Antibody Fv variants against an Actinomycetota (2Fe-2S)-binding protein

The target is a (2Fe-2S)-binding protein from Actinomycetota: MAASKVATLGELTDAVPHRVEVDGVPVCLVRFGDEVKAIHDTCSHQEWSLTDGGTVYGNEVECSLHGSAFDLDDGRPSSLPATRPIPTFAVEIDGDAVLLDVHAPTNDAPFPDH

The starting Fv, with heavy (HC) and light (LC) chains each numbered sequentially: VH: EVQLQQSGPDLVKPGASVKISCKTSGYDFTDFTIHWVKQSHGKSLEWIGGIRTLYGSASYNQKFKDKATMTVDKSSSTGYMELRSLTSEDSAVYYCTRYGSGGDEAQDFAYWGQGTLVTVSS VL: DIQMTQTTSSLSASLGDRVTITCSASQGNVKTLNWYQQKPDGTVKLLIYYISNLASGVPSRFSGSGSGTDYSLTISNLEPEDIATYYCQQHLGSKFTFGGGTKLEIK

Folding the sequences together gives this model.
Amino acid sequence: MAASKVATLGELTDAVPHRVEVDGVPVCLVRFGDEVKAIHDTCSHQEWSLTDGGTVYGNEVECSLHGSAFDLDDGRPSSLPATRPIPTFAVEIDGDAVLLDVHAPTNDAPFPDH
Amino acid sequence: EVQLQQSGPDLVKPGASVKISCKTSGYDFTDFTIHWVKQSHGKSLEWIGGIRTLYGSASYNQKFKDKATMTVDKSSSTGYMELRSLTSEDSAVYYCTRYGSGGDEAQDFAYWGQGTLVTVSS
Amino acid sequence: DIQMTQTTSSLSASLGDRVTITCSASQGNVKTLNWYQQKPDGTVKLLIYYISNLASGVPSRFSGSGSGTDYSLTISNLEPEDIATYYCQQHLGSKFTFGGGTKLEIK
């Protein structure tokens, strides 16, 4: 159960949501300088992709469908209509490599059902 | 129902600043983001930025990061945008607009203020 | 940055006509593609959100379509109240951009 390379720093623009897919799990990456934060890409309200038009404000990402926002550190919703957190992942940076393990989320949020 | 009422027109001198208000009603102010849009000479629309009303965190179009400052006052349900170091290029109509869902209502910018004309007298 | 282009800046049509206004994106697959109506008095109204969804209170003669880089707004039966300027708009990557607008006039 090891972190795998999912992106390079160079392909991430500061405060711009970036989608990667790791072992079938869609992940939203947001870069802040030399730091990258990762949350599940699916809004807990209606399973809309956060990277499909989402906007970053400070340490939150806002879903484009109904305006639910989520904290990038703990995945908790910071605006309605979402009321449930989304999974978060620890990110390691090795050189320019962005590493994470989707099987080791950092909170207890359930993964979305389909 | 949902309304966004902007402050009236401003005639200002070059180099001055202006602060436009956007008073909201008909919804819980902290549930939605307020955005600002510039329209020069009744032609093109340009996004200036958006501000989270609960925490005051903002996202700016880089073109306007040195020109505009957005703030909010939760106690009066009012958003503000200040434009500084005005030049003739800043003469425009400025709109506030609400972003986000109201139940089954449309997304993005469904509710707009009436616009505020700013004229820089040079 | 994704740029939105409306190559037709002005369009004249007769009452009852079917009118199509087009919008092209500089990058493909814009899911958050919206259409706005701005009346001559400056009032702005959302017509279509996310390519093809009709906003609340908008007459059914308005419809939206498109995919890839090419999108359109259609008015199936032009009415006098449809005199306005129409803008497409998208957002992706924390940026919102509008087309240059298409002014619709009735002959």

Every statement about binding here comes from a prediction of the interface, so structures and outcomes alike are computed rather than measured.

1. HC G50I/LC G93V underperforms the starting Fv by a wide margin in silico. The glycines only graze target Tyr57 and Val16, respectively, and the variant has no reliable docked arrangement. A branched side chain may crowd either site. The starting Fv remains the working design.

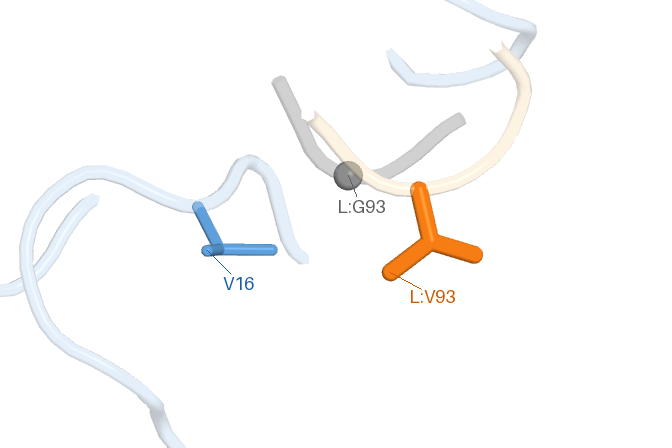
LC G93V near target Val16, with the old side chain gray, the new one orange and target residues blue. In every panel, a dashed line is a polar contact in that particular model; the text follows the consensus of the predictions, so the two can differ.

2. HC H35F/LC F96I is predicted to diminish binding sharply. HC His35 hydrogen-bonds to target Tyr57, while LC Phe96 just brushes target Thr55. Phenylalanine cannot supply that hydrogen bond, which may be one reason no convincing complex emerges.

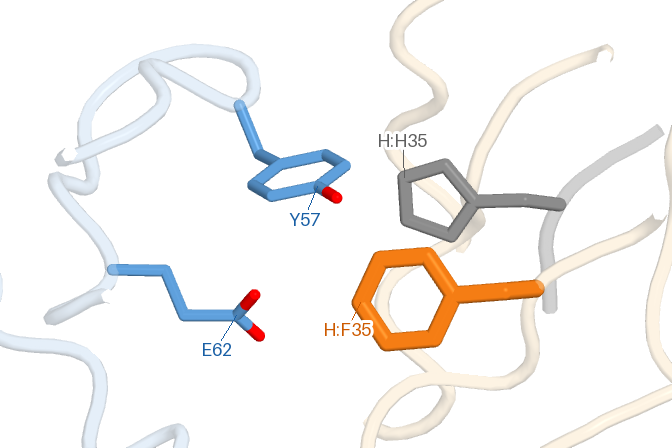
HC H35F beside target Tyr57 and Glu62.

3. HC T33M comes out far behind in the prediction. This CDR-H1 threonine rests against target Tyr57 and hydrogen-bonds to target Glu62. Methionine is longer and has no hydroxyl, and the variant's placement becomes uncertain, suggesting that the site suits a small polar side chain.

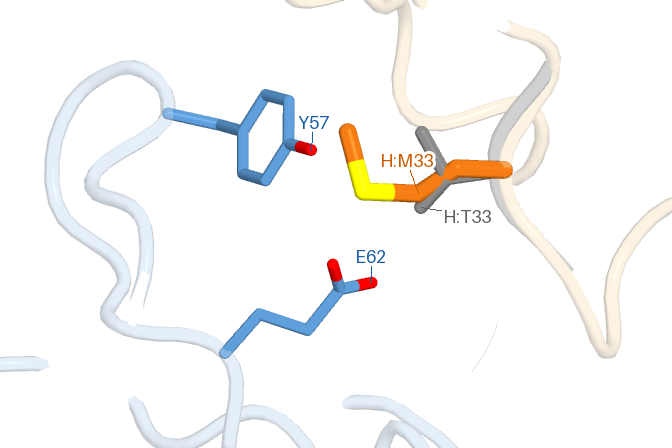
HC T33M with target Tyr57 and Glu62.

4. With HC R52M/G100R, the Fv underperforms badly in silico. HC Arg52 forms salt bridges with target Glu60 and Glu62, lies against Tyr57 and hydrogen-bonds to the Ser78 backbone. HC Gly100 only skims target His66 and Gly67. The variant finds no dependable pose, plausibly because methionine leaves the acidic pair without its partner, though the new arginine's bulk could also interfere.

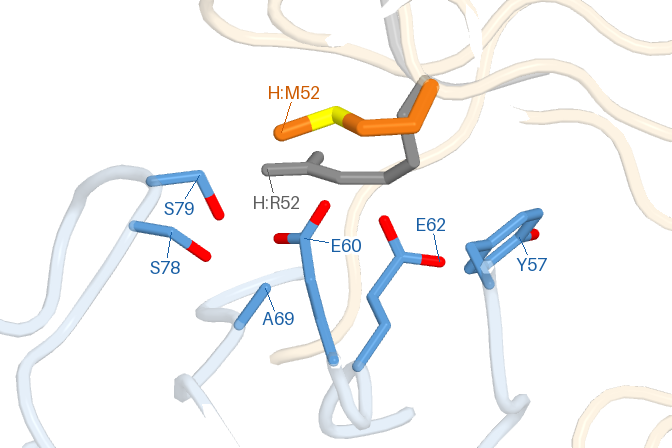
HC R52M among target Tyr57, Glu60, Glu62 and Ser78.

5. LC Y50F/S94L is predicted to diminish binding greatly. LC Tyr50 hydrogen-bonds to the backbone of target Ser64 and contacts Leu65, while LC Ser94 bonds to the backbone of target Ala15 and Val56. Both replacements remove a hydroxyl, and without a trustworthy model of the complex it is unclear which matters more.

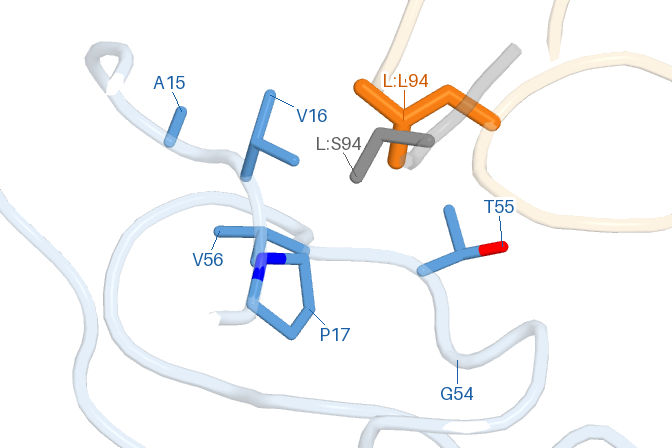
LC S94L near target Ala15, Thr55 and Val56.

6. HC H35F/LC G93K falls far behind in the prediction. Phenylalanine again removes the hydrogen-bond partner of target Tyr57, and a long, charged lysine replaces the glycine near target Val16. The docking is unresolved. Two poor results sharing H35F cast suspicion on it, although neither tests it alone.

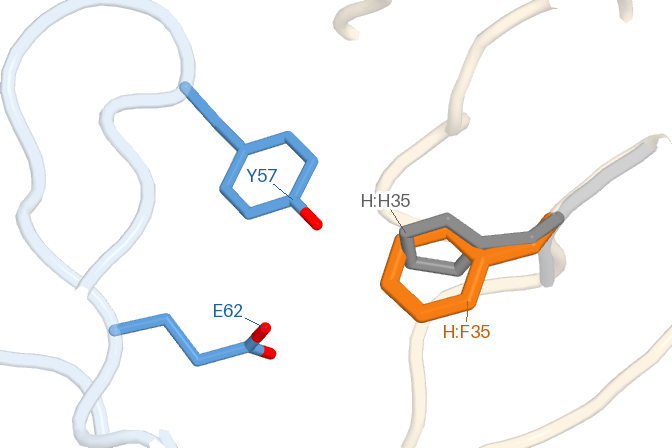
HC H35F next to target Tyr57 and Glu62.

7. HC D104Y underperforms the working design in silico. The CDR-H3 aspartate has no consistent target contact, whereas tyrosine touches target His45, His66 and Pro81 and makes a backbone hydrogen bond with His66. These added contacts do not explain the decline.

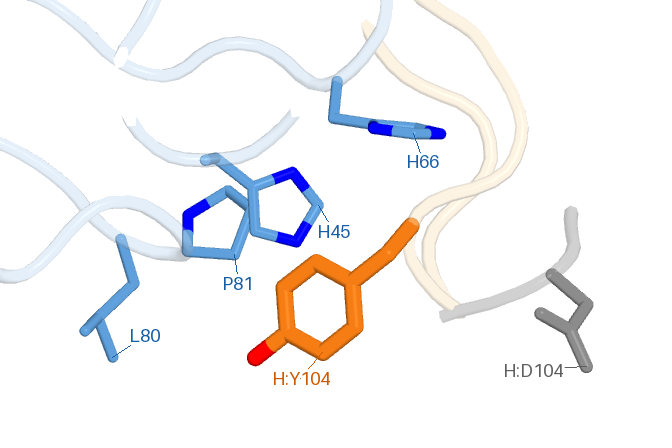
HC D104Y with target His45, His66 and Pro81.

8. For HC S59T/LC Y50G, predicted binding drops steeply. HC Ser59 sits against target Tyr57, where threonine adds a methyl group. Glycine strips away the LC side chain that meets target Ser64 and Leu65. Crowding, lost contact or both could explain why no clear pose remains.

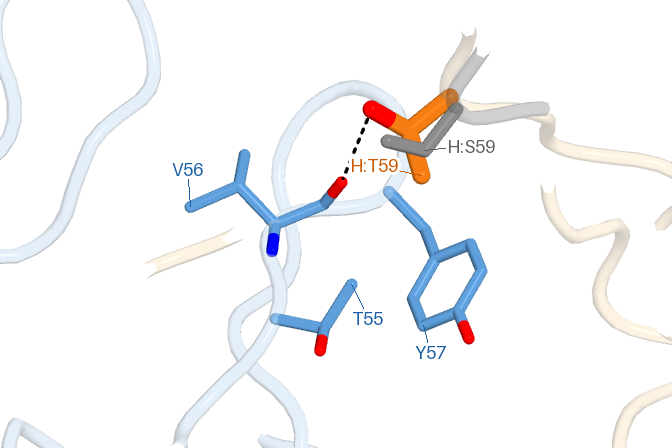
HC S59T alongside target Thr55, Val56 and Tyr57.

9. HC Y55R/LC G93N comes out ahead in the prediction and becomes the working design. HC Arg55 keeps the tyrosine's contact with target Glu60 and adds a salt bridge to target Asp71. LC Asn93 settles against target Val16, which glycine hardly reaches, and LC Tyr50 gains packing with target Ser64. Charge pairing and fuller packing may both contribute.

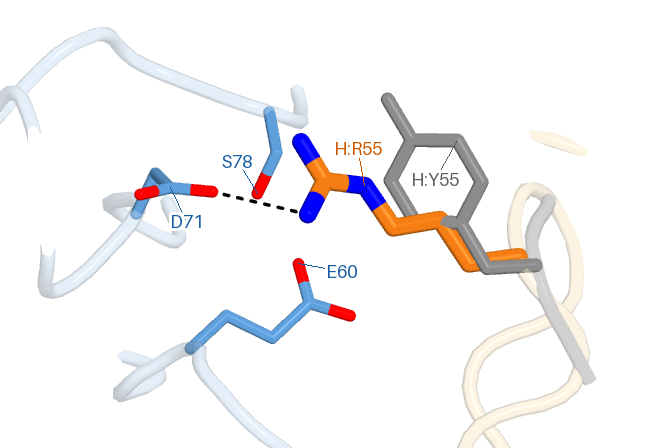
HC Y55R among target Glu60, Asp71 and Ser78.

10. HC S57Y/LC N93T heavily underperforms the new working design in silico. HC Ser57 lies against target Tyr57, and LC Asn93 against target Val16. The variant cannot be placed reliably. The large ring may not fit, or branched threonine may suit the LC site less well than asparagine.

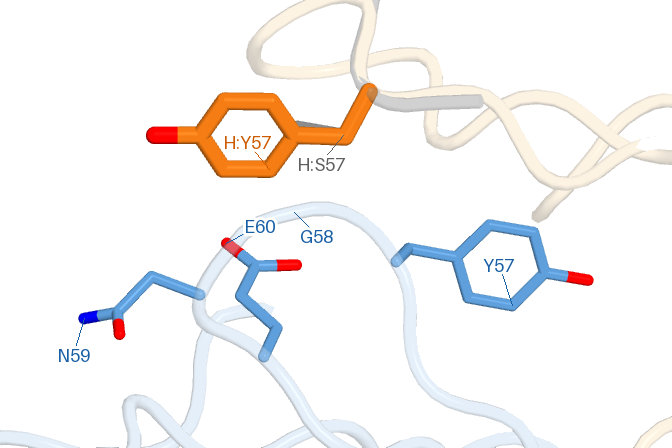
HC S57Y near target Tyr57, Gly58 and Glu60.

11. HC Y99F is predicted to diminish binding severely. HC Tyr99 leans on target Glu62, and removing only its hydroxyl leaves no credible complex. A polar ring tip may be preferable beside that carboxylate, but the modelled packing contact alone does not explain so large an effect.

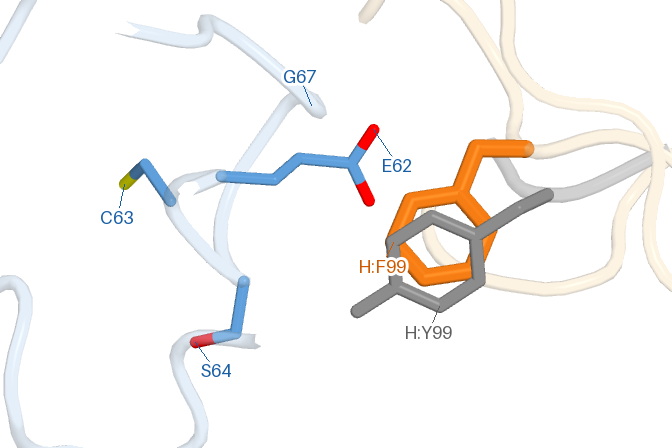
HC Y99F with target Glu62, Cys63, Ser64 and Gly67.

12. HC S57G/LC T32Y outperforms the working design in silico, and both replacements are kept. LC Thr32 scarcely reaches the target, while tyrosine fits against target Trp48, Asp52, Gly53 and Ser64, hydrogen-bonding to all but the glycine. HC Gly57 gives up most of serine's contact with target Tyr57, but neighboring HC Ala58 gains a backbone hydrogen bond with target Gly58. Together these gains appear to outweigh contacts lost by HC Tyr99, Ala106 and Gln107.

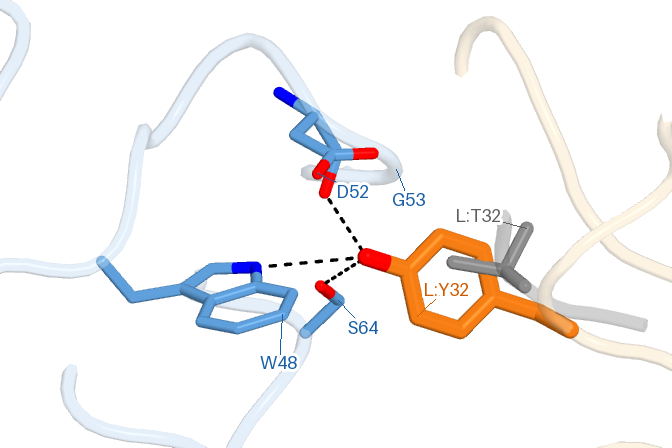
LC T32Y among target Trp48, Asp52, Gly53 and Ser64.

13. The prediction puts HC H35W/R52Y far behind. Both original residues contact target Tyr57, the histidine also by a hydrogen bond, and the arginine pairs with target Glu60 and Glu62. Added bulk and lost charge are both plausible reasons that the variant has no settled pose.

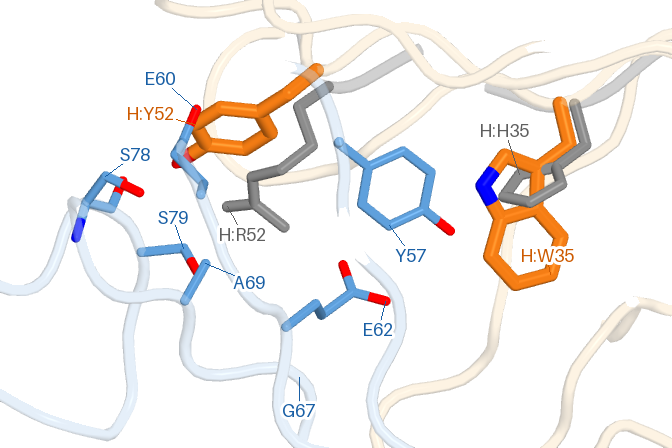
HC H35W/R52Y with target Tyr57, Glu60 and Glu62.

14. HC R55K/LC F96H underperforms by a large margin in silico. Lysine retains the salt bridge to target Asp71 but loses arginine's packing against target Ser78. Histidine drops phenylalanine's faint contacts with target Thr55 and Tyr57. Hydrogen bonds from LC Tyr32 to target Asp52 and from LC His91 to target Gly53 also disappear, suggesting a disturbance beyond the replaced sites.

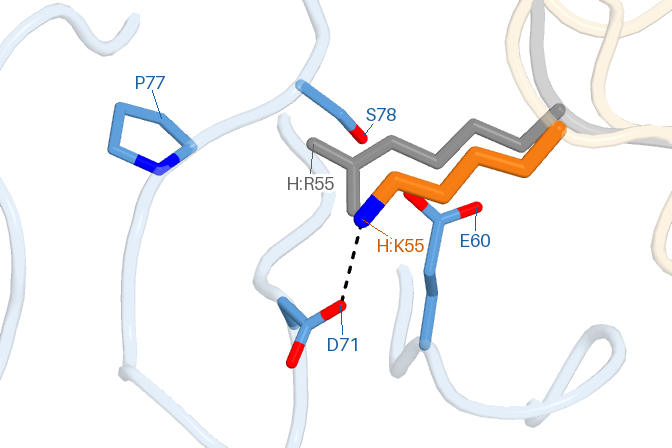
HC R55K beside target Asp71 and Ser78.

15. HC E105I is predicted to boost binding and joins the working design. Glutamate only brushes target Leu65 and His66, whereas isoleucine nestles against target Trp48 and Leu65. A nonpolar side chain probably suits this hydrophobic patch better than a carboxylate. HC Arg52 also gains hydrogen bonds to target Gly67 and Ser78, and HC Tyr99 regains target Glu62, while LC Tyr50 loses its bond to target Ser64.

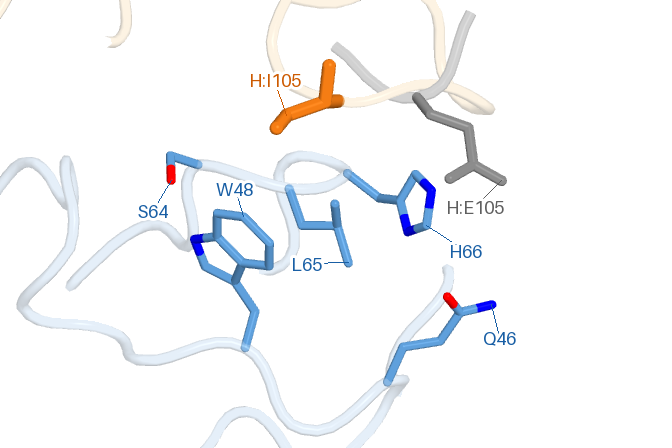
HC E105I near target Trp48, Leu65 and His66.

16. HC T53P/LC S94N comes out about level in the prediction and is not carried forward. Neither residue at HC 53 steadily contacts the target. LC Asn94 preserves serine's hydrogen bonds to the backbone of target Ala15 and Val56, so an amide apparently can stand in for the hydroxyl. It adds packing against Val56, while HC Arg52 loses its bond to target Ser78.

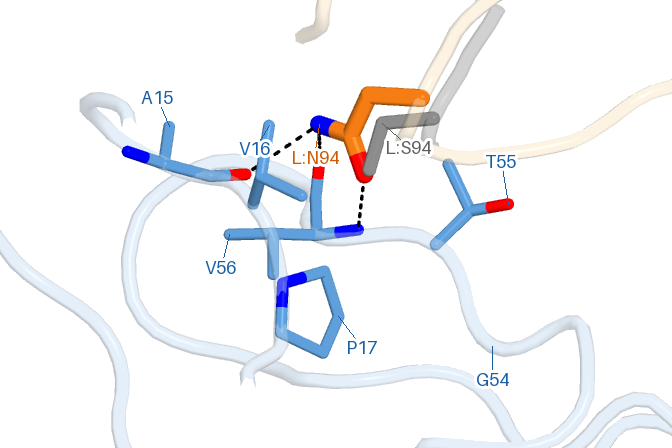
LC S94N with target Ala15, Thr55 and Val56.

17. HC S59W lands far behind in the prediction. The largest side chain replaces a serine already touching target Tyr57, and no reliable complex results. Lack of room is the likely cause, consistent with the earlier variant containing HC S59T.

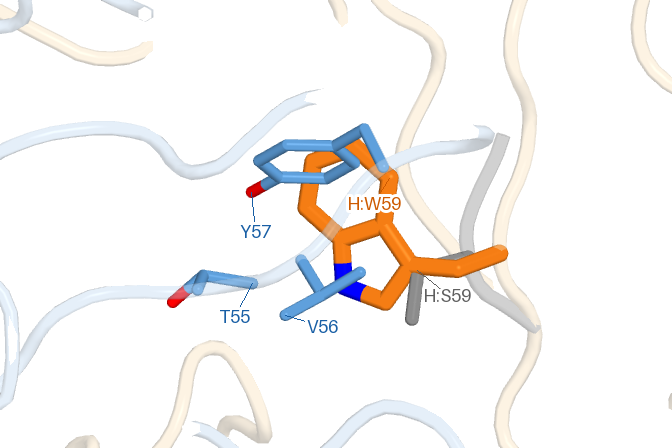
HC S59W beside target Thr55, Val56 and Tyr57.

The best design overall carries HC Y55R/S57G/E105I and LC T32Y/G93N. It has a confidently modelled interface and far outperforms the starting Fv in silico: VH: EVQLQQSGPDLVKPGASVKISCKTSGYDFTDFTIHWVKQSHGKSLEWIGGIRTLRGGASYNQKFKDKATMTVDKSSSTGYMELRSLTSEDSAVYYCTRYGSGGDIAQDFAYWGQGTLVTVSS VL: DIQMTQTTSSLSASLGDRVTITCSASQGNVKYLNWYQQKPDGTVKLLIYYISNLASGVPSRFSGSGSGTDYSLTISNLEPEDIATYYCQQHLNSKFTFGGGTKLEIK

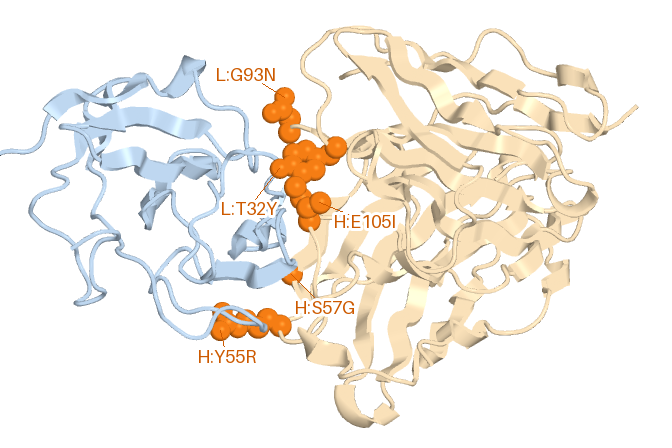
The final complex, with the target pale blue, the binder pale orange and side chains that differ from the start as orange spheres.

The predictions favor a close-fitting, polar HC surface around target Tyr57 and Glu62, built from HC Thr33, His35, Arg52, a small residue at 59, and Tyr99 with its hydroxyl. They also favor arginine at HC 55 facing target Asp71, glycine at HC 57, and a hydrophobic residue at HC 105 against target Trp48 and Leu65.

On the LC, the preferred design has Lys31 and a hydrogen-bonding aromatic at 32 engaging target Asp52, and Asn93 against target Val16. LC His91 and a compact polar residue at 94 bond to the target backbone. Of the retained replacements, only HC E105I is tested alone, so the others are supported as pairs.

The predictions argue against adding bulk around target Tyr57, removing the positive charge facing its acidic residues, or trading polar partners for nonpolar ones. As HC D104Y shows, extra contacts do not by themselves improve predicted binding.